Engineer: The design is a 65-residue minibinder against a flavodoxin domain-containing protein from Corynebacterium.

Target: MSCTILYSTYYGSTRQYAEALAKQLNTTAQQIPDAPALNGPTVILAPAHGPLHDGVKLIKQLDPNQVEQIPIALVTVGMTIDEEVEKADATGKLLGGLAPHVKRFYLPGRLNYSQLNVQHKGVMRTLITALKIKPRKSDNERNMIDTYGKDVDRVDLARLEPIVDWANKQQAT

Starting binder: SNVDADELFGKTPSEVVDLYEEDGSVAFDLDVIETLEKNAKTKKQLDSFLEVATLVIELFDVMPS

Predicted complex (target, then binder):
Amino acid sequence: MSCTILYSTYYGSTRQYAEALAKQLNTTAQQIPDAPALNGPTVILAPAHGPLHDGVKLIKQLDPNQVEQIPIALVTVGMTIDEEVEKADATGKLLGGLAPHVKRFYLPGRLNYSQLNVQHKGVMRTLITALKIKPRKSDNERNMIDTYGKDVDRVDLARLEPIVDWANKQQAT
Amino acid sequence: SNVDADELFGKTPSEVVDLYEEDGSVAFDLDVIETLEKNAKTKKQLDSFLEVATLVIELFDVMPS
Repeated sequence: MSCTILYSTYYGSTRQYAEALAKQLNTTAQQIPDAPALNGPTVILAPAHGPLHDGVKLIKQLDPNQVEQIPIALVTVGMTIDEEVEKADATGKLLGGLAPHVKRFYLPGRLNYSQLNVQHKGVMRTLITALKIKPRKSDNERNMIDTYGKDVDRVDLARLEPIVDWANKQQAT
Repeated sequence: SNVDADELFGKTPSEVVDLYEEDGSVAFDLDVIETLEKNAKTKKQLDSFLEVATLVIELFDVMPS
């Protein structure tokens, strides 16, 4: 019944998912601690900023034996459109040899340009500059250009259902 | 961060996004993208910048949440 729920967030959409998941599992969500130690089935929710992913960082800090023995789900929250998520296993690549031991999910997040700090605004401007120069663009890259400078909220709490199902299955086994 | 632009341009785009410190911590910082943009002077350097940006977006997802 009880799953550990850990999260990291920059602007709150990942926390929103973590708290909703915790409510459905009758538990609480906690921020990722500095020195993590896992004792049972765990869901880790975090955004991805390129290769920077606090959930992947957490998993790589663990004893590999724990990663192999404990059921772990890694939930990435971001703005990649659905059809491109299915074609890529980006966090699997980041996890390397640990990837076979970690269940992965992706949830649509929120990107409000009006709320970005100076560093994140600069990064997004630079990425959009690169995208506009490129001769060929994916659908996701076109979506990024089209939404640049706008506030877009794609949080969809119904998308938690497969994660709730995964967590309940770990309690049954 | 303080990563030298000439050092970054000496790496393949894949190597740039896989930067780690010797202690295993992530050395890649999103500032790397801005450093490449600011310092790209040649066609080869511009192409490297564009490919790093593509990898960051398409393989690793860059969206604040």

How does the binder sit?

Analyst: Its third and fourth helices lie against the target helix running through Val123, Thr126, Leu127 and Ala130, while binder Val26, Phe28 and Leu30 meet the target loop around Leu52. The binder's tail, Phe60 to Ser65, extends across the target and ends in hydrogen bonds near target Ser13. All structures and binding outcomes here are computed, with no experiments behind them.

Engineer: What does the binder mutation Tyr20→Ile do?

Analyst: It is predicted to bind worse. Neither side chain keeps a steady contact with the target from this spot in the second helix, so direct contacts don't explain the result.

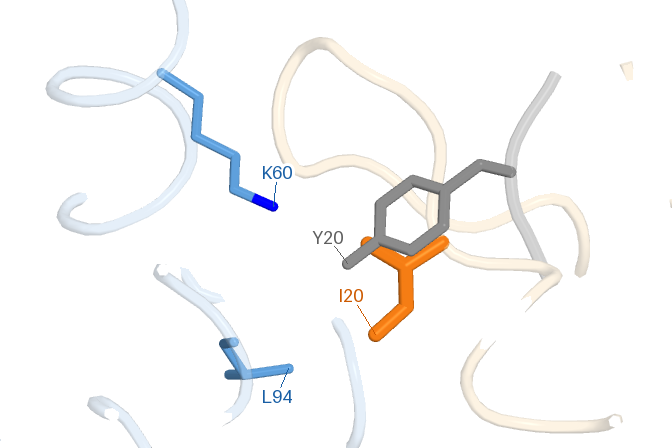
Tyr20→Ile, with the old binder laid onto the new pose, the old side chain gray, the new one orange, and target Lys60 and Leu94 blue. In every panel, a dashed line is a polar contact in that particular model; the text follows the consensus of the predictions, so the two can differ.

Engineer: What about Leu30→Ala + Ile33→Met?

Analyst: The modelled interaction gets far weaker. In the starting binder's third helix, Leu30 rests against target His49, Leu52 and Val123, and Ile33 against target Thr126. The variant has no reliable placement. Alanine removes nonpolar surface and methionine adds flexibility, so either could be responsible.

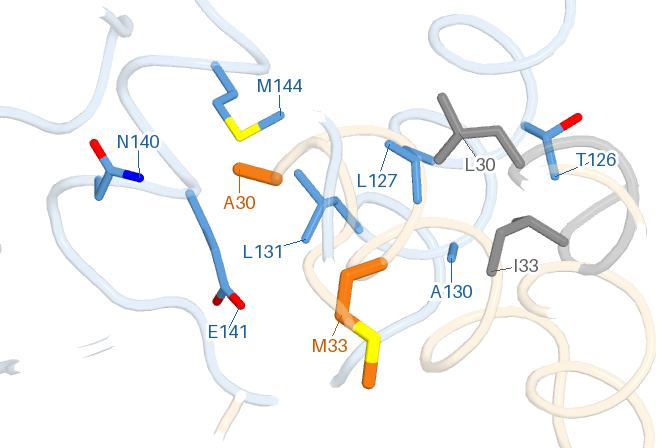
Leu30→Ala + Ile33→Met laid onto the earlier pose, with target residues including Thr126, Leu127 and Ala130.

Engineer: And Leu50→Trp + Val56→Ser, in the fourth helix?

Analyst: The calculation strongly disfavors the pair. Binder Leu50 lies against target Ala130 and Ile133, while binder Val56 grazes target Gly50 and Leu127. No dependable pose remains after the change. Tryptophan may be too bulky, or polar serine may weaken the binder's own packing.

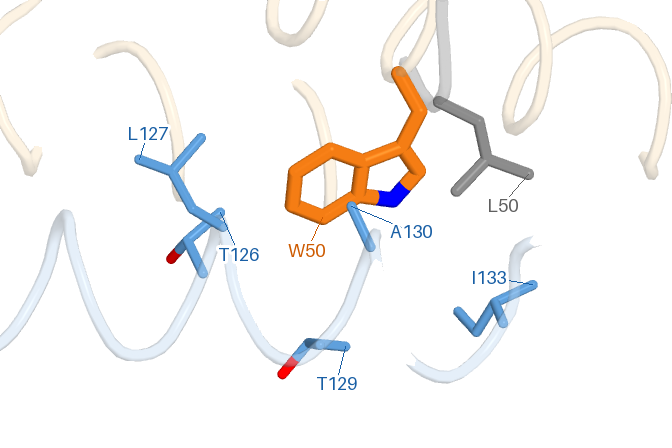
Leu50→Trp laid onto the earlier pose, near target Thr129, Ala130 and Ile133.

Engineer: How does Ile33→Leu fare alone?

Analyst: Predicted binding is worse. The side chain moves from target Thr126 to Leu127. Binder Tyr20 gains target Pro51, but binder Leu30 loses target His49, and binder Glu34 loses target Gly122 and Thr126. Different branching seems to shift how the third helix sits.

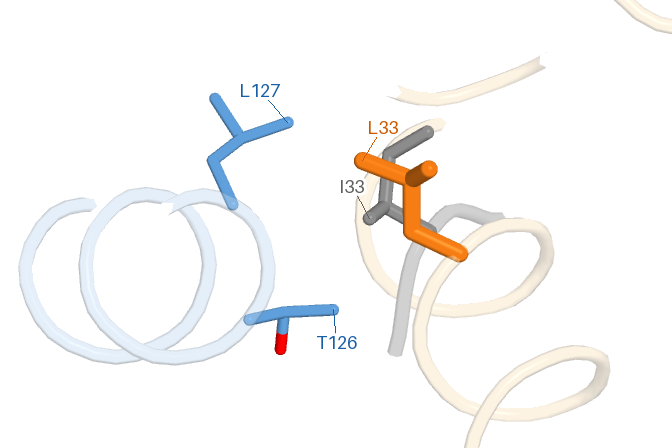
Ile33→Leu beside target Thr126 and Leu127.

Engineer: What happens with Glu37→Asp + Asp61→Ala?

Analyst: This variant is predicted to bind far worse, and its position is uncertain. In the starting binder, Glu37 hydrogen-bonds to target Thr126, and Asp61 to target Thr80 and Tyr106. Aspartate shortens the first side chain's reach and alanine removes the second's carboxylate, but their effects can't be separated.

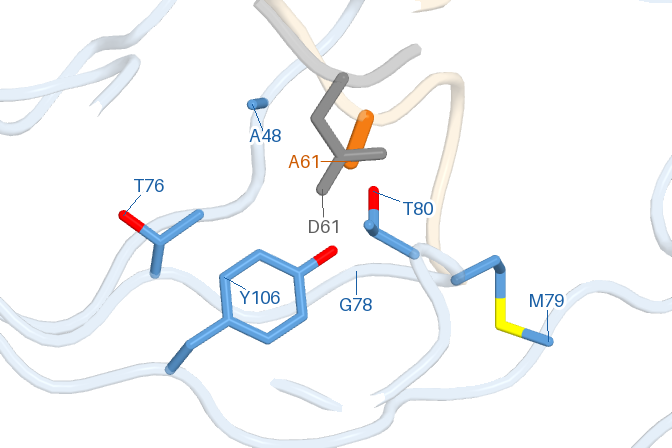
Asp61→Ala with target residues including Thr80 and Tyr106.

Engineer: And Ala53→Met?

Analyst: It is heavily disfavored by the calculation. This alanine in the binder's fourth helix just brushes target Leu127 and Ala130, and methionine yields no trustworthy pose. The helices probably approach too closely here for a long side chain: a light contact need not mean spare room.

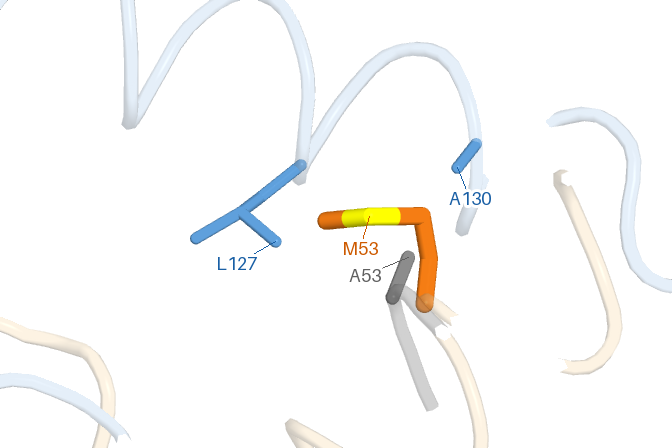
Ala53→Met opposite target Leu127 and Ala130.

Engineer: What comes of Phe49→Met + Ile57→Val?

Analyst: A much weaker modelled interaction, without a settled pose. Binder Phe49 covers target Thr126 and Ala130, and binder Ile57 fits among target Leu127, Leu131 and Met144. Both replacements are smaller, so either may leave its patch underfilled.

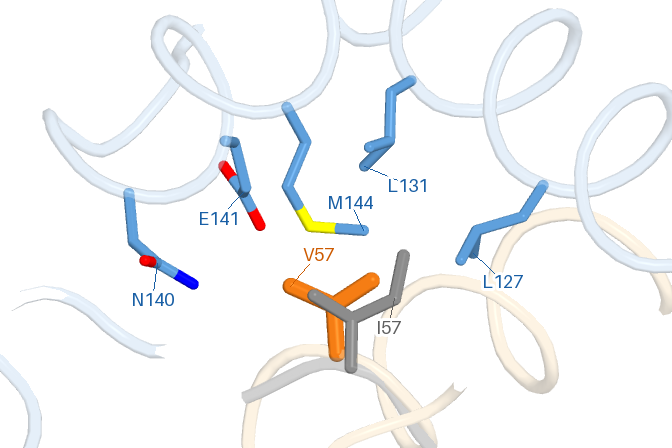
Ile57→Val with target residues including Leu127, Leu131 and Met144.

Engineer: How about Leu50→Ile + Leu59→Arg?

Analyst: It is predicted to bind far better and becomes the best design so far, with both mutations carried forward. Binder residue 50 moves from target Ala130 and Ile133 to Ile133 and Lys134, whose long carbon chain can suit a nonpolar neighbor. Binder Arg59, like the leucine, only skims target Ala90.

In the binder's tail, Val62 gains a backbone hydrogen bond to target His49, and Pro64 reaches target Met124. Binder Ser65 bonds to the backbone of target Val77 while giving up backbone-to-backbone bonds with target Ser13 and Thr14. The tail may be better seated, but neither mutation can take the credit alone.

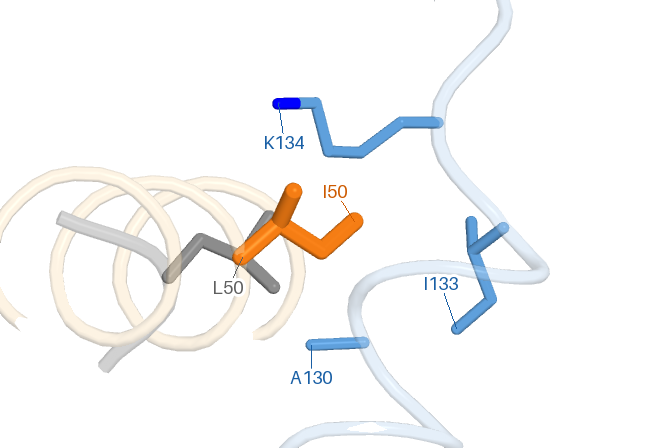
Leu50→Ile beside target Ala130, Ile133 and Lys134.

Engineer: On that design, what does Gly24→Ile + Met63→Trp do?

Analyst: The modelled interaction weakens. The binder's loop glycine grazes target Pro51 and Leu52, whereas isoleucine rests on Leu52. Tryptophan keeps methionine's target partners, Met79, Leu111, Met124 and Met144, adds Gly78 and Thr80, and hydrogen-bonds to Thr80 and, through its backbone, Ala48. However, binder Asp61, Pro64 and Ser65 lose target Ala48, Met124 and Met79, respectively. The ring may displace its neighbors, or the loop may need glycine's flexibility.

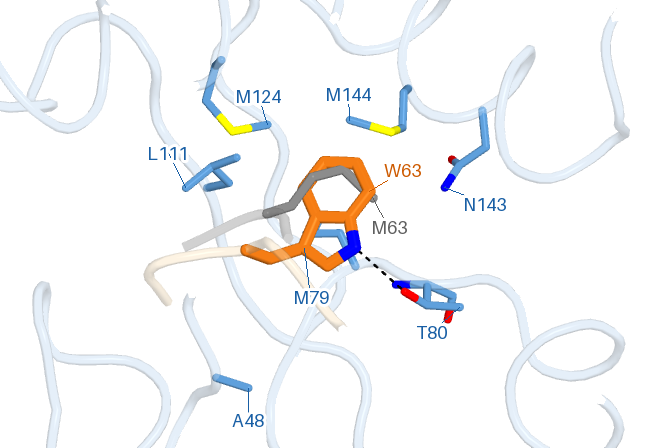
Met63→Trp among target residues including Met79, Thr80, Leu111 and Met144.

Engineer: And Asp29→Asn + Ile57→Met?

Analyst: Predicted binding is far worse, with no reliable pose. Binder Asp29 only brushes target Val123, while binder Ile57 nestles against target Leu127, Leu131 and Met144. That patch may prefer isoleucine's shape to both valine and methionine, although neither replacement appears alone.

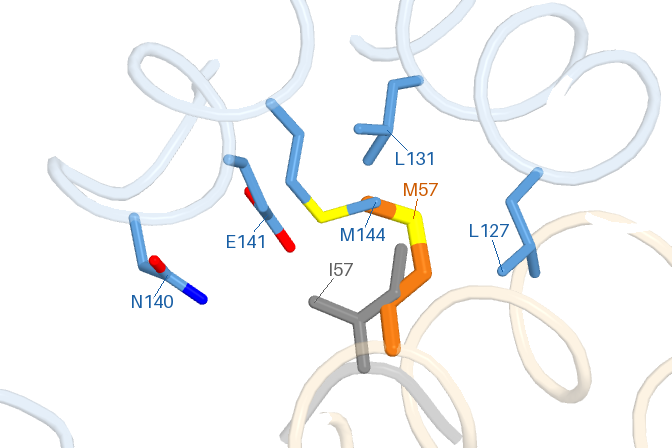
Ile57→Met laid onto the earlier pose, near target Leu127, Leu131 and Met144.

Engineer: What about Gly10→Ala + Ser65→Asp?

Analyst: The calculation disfavors it. Position 10, in the binder's first helix, has no lasting target contact either way. Binder Ser65 bonds to target Ser13 and Val77 and touches Met79; aspartate instead bonds to target Thr9, Tyr10, Tyr11, Ser13 and Thr14. Their hydroxyls and backbone amides suit a carboxylate, but reaching them may pull the tail out of place: binder Val62 loses its bond to target His49, and binder Met63 loses target Leu111 and Met144.

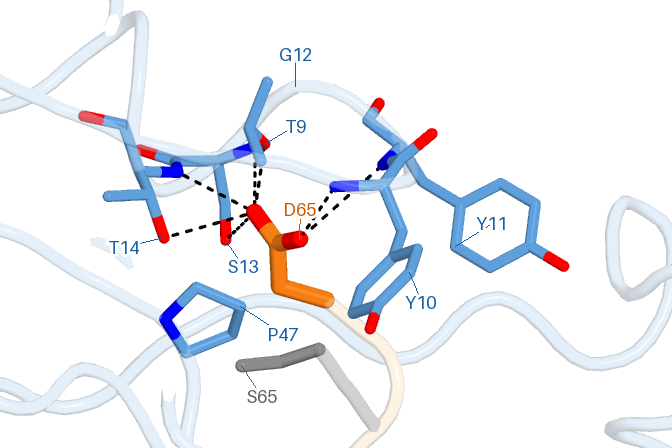
Ser65→Asp with target Thr9 through Thr14 and Pro47.

Engineer: How does Ile33→Leu do on the best design so far?

Analyst: Predicted binding is about the same, so isoleucine stays. Leucine again trades target Thr126 for Leu127, and binder Glu37 loses its hydrogen bond to target Thr126. Since this mutation is disfavored in the starting design, its cost appears to depend on the rest of the binder.

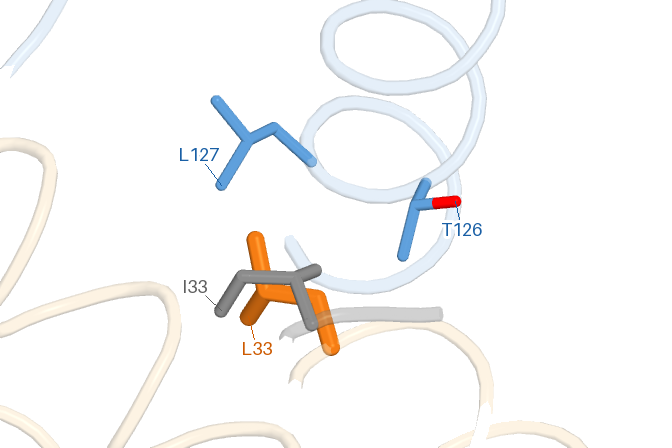
Ile33→Leu with target Thr126 and Leu127.

Engineer: And Gly24→Glu + Ser65→Asp?

Analyst: The modelled interaction becomes far weaker. Glutamate gives up glycine's faint contact with target Pro51 and Leu52. Aspartate again leaves target Val77 and Met79 for a web of bonds around target Ser13, with the same losses at binder Val62 and Met63. The larger drop may reflect a need for glycine in the binder's loop, though no variant isolates that.

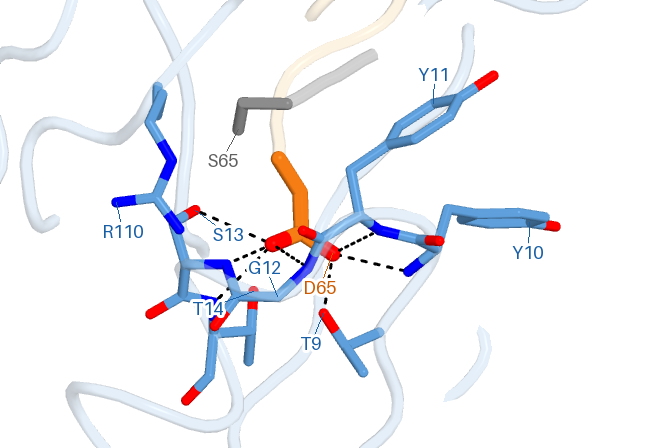
Ser65→Asp with target Thr9 through Thr14 and Arg110.

Engineer: What does Phe28→Arg + Arg59→Ile give?

Analyst: A variant strongly disfavored by the calculation, which cannot place it with confidence. Binder Phe28 lies against target His49, Gly50 and Pro51, whereas binder Arg59 hardly meets target Ala90. Trading the aromatic ring for a charge is a plausible cause, but the change at 59 may contribute.

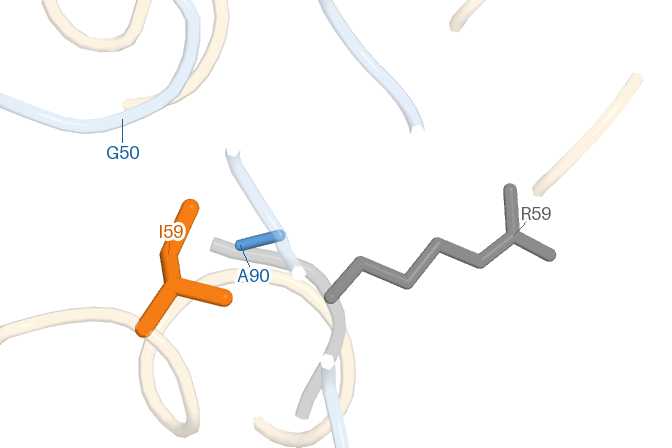
Arg59→Ile laid onto the earlier pose, with target Gly50 and Ala90.

Engineer: And Leu30→His alone?

Analyst: It is predicted to bind much worse. Leucine sits against target Val123; histidine finds no steady partner, and the binder adopts a different pose. Together with the alanine-containing variant, this suggests that position 30 needs a sizeable nonpolar side chain.

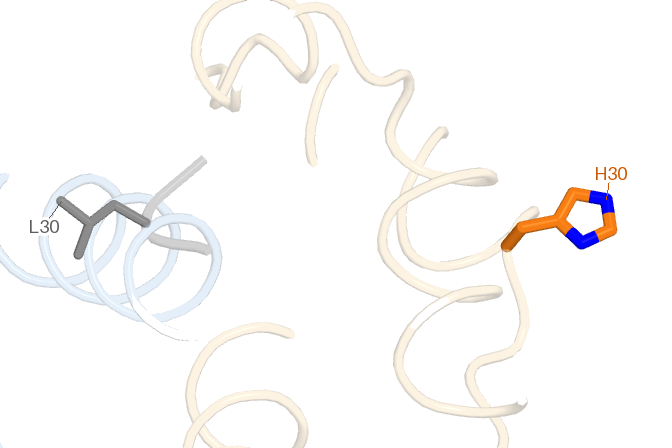
Leu30→His, with the old binder laid onto the new pose and no target residue close enough to draw.

Engineer: What about combining Ile33→Leu + Ser65→Asp?

Analyst: The modelled interaction gets weaker. Leucine again switches from target Thr126 to Leu127, and aspartate leaves target Val77 to bond between target Thr9 and Thr14. Binder Leu46, Met63 and Pro64 gain target Ile133, Ala48 and Leu116, respectively. Yet binder Glu34 loses its packing and Glu37 its bond with target Thr126. Binder Val62 also loses its bond to target His49, as in every Asp65 variant, which may matter more than the gains.

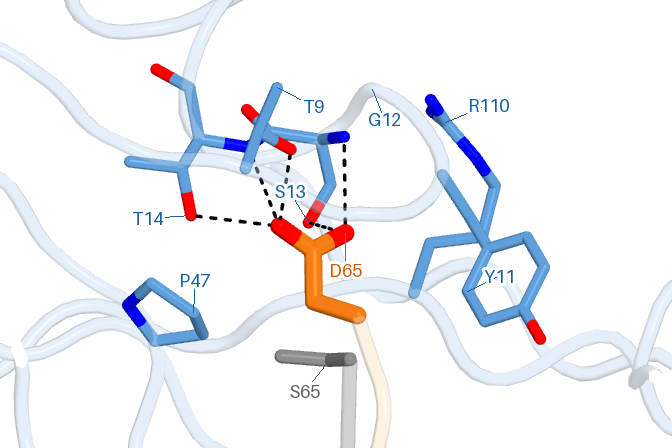
Ser65→Asp with target residues including Thr9, Tyr11, Ser13 and Thr14.

Engineer: How does Asp29→Leu fare?

Analyst: It is favored by the calculation and is kept. Where aspartate only grazes target Val123, leucine settles against it, plausibly because a hydrocarbon side chain suits valine better than a charge does. Binder Tyr20 gains target Gly50, and binder Val26 gains target His49 and Gln119. In exchange, binder Phe28 loses target Pro51, and target Thr126 loses its packing with binder Glu34 and its bond to binder Glu37.

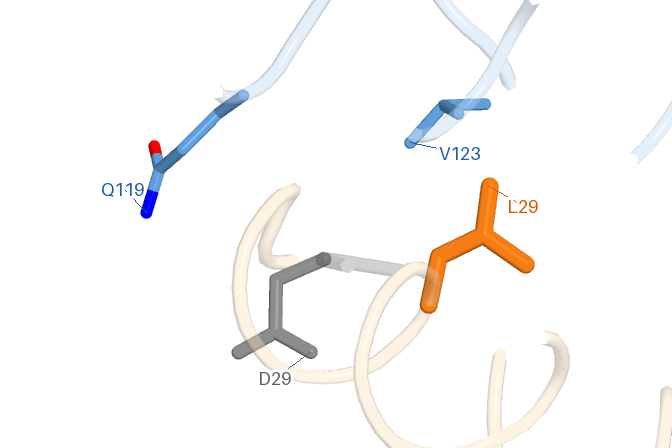
Asp29→Leu beside target Gln119 and Val123.

Engineer: Which design is best overall?

Analyst: The one carrying Asp29→Leu + Leu50→Ile + Leu59→Arg. It is predicted to bind far better than the start, with a confidently modelled interface.

Final binder: SNVDADELFGKTPSEVVDLYEEDGSVAFLLDVIETLEKNAKTKKQLDSFIEVATLVIERFDVMPS

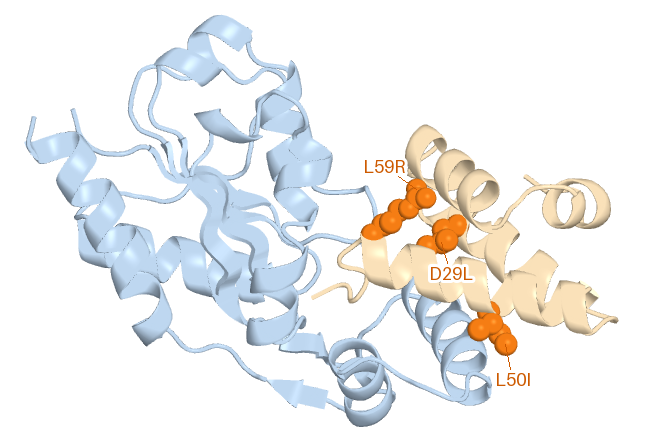
The whole final complex, with the target pale blue, the binder pale orange and side chains that differ from the start as orange spheres.

Engineer: What does this target want from a binder?

Analyst: The predictions favor closely fitted nonpolar side chains along the target helix: binder Leu29, Leu30 and Ile33 around target Val123, binder Phe49 over target Thr126 and Ala130, and binder Ile50 by target Ile133 and Lys134. Binder Ile57 fills the patch at target Leu127, Leu131 and Met144, while binder position 53 stays small. At the edge, binder Glu34 and Glu37 form salt bridges with target Arg125, and binder Thr54 bonds to target Lys134.

The favored binder tail mixes nonpolar packing from Phe60, Val62, Met63 and Pro64 with hydrogen bonds, from Asp61 to target Thr80 and Tyr106, from the Val62 backbone to target His49, and from Ser65 to target Ser13 and Val77.

The predictions disfavor isoleucine at binder position 20, histidine at 30 and methionine at 53. With less certainty, because the mutations come in pairs, they also disfavor replacing Gly24, Phe28 or Ile57, placing tryptophan at 50 or 63, and ending in aspartate. Extra contacts at one residue can accompany weaker predicted binding when its neighbors lose theirs.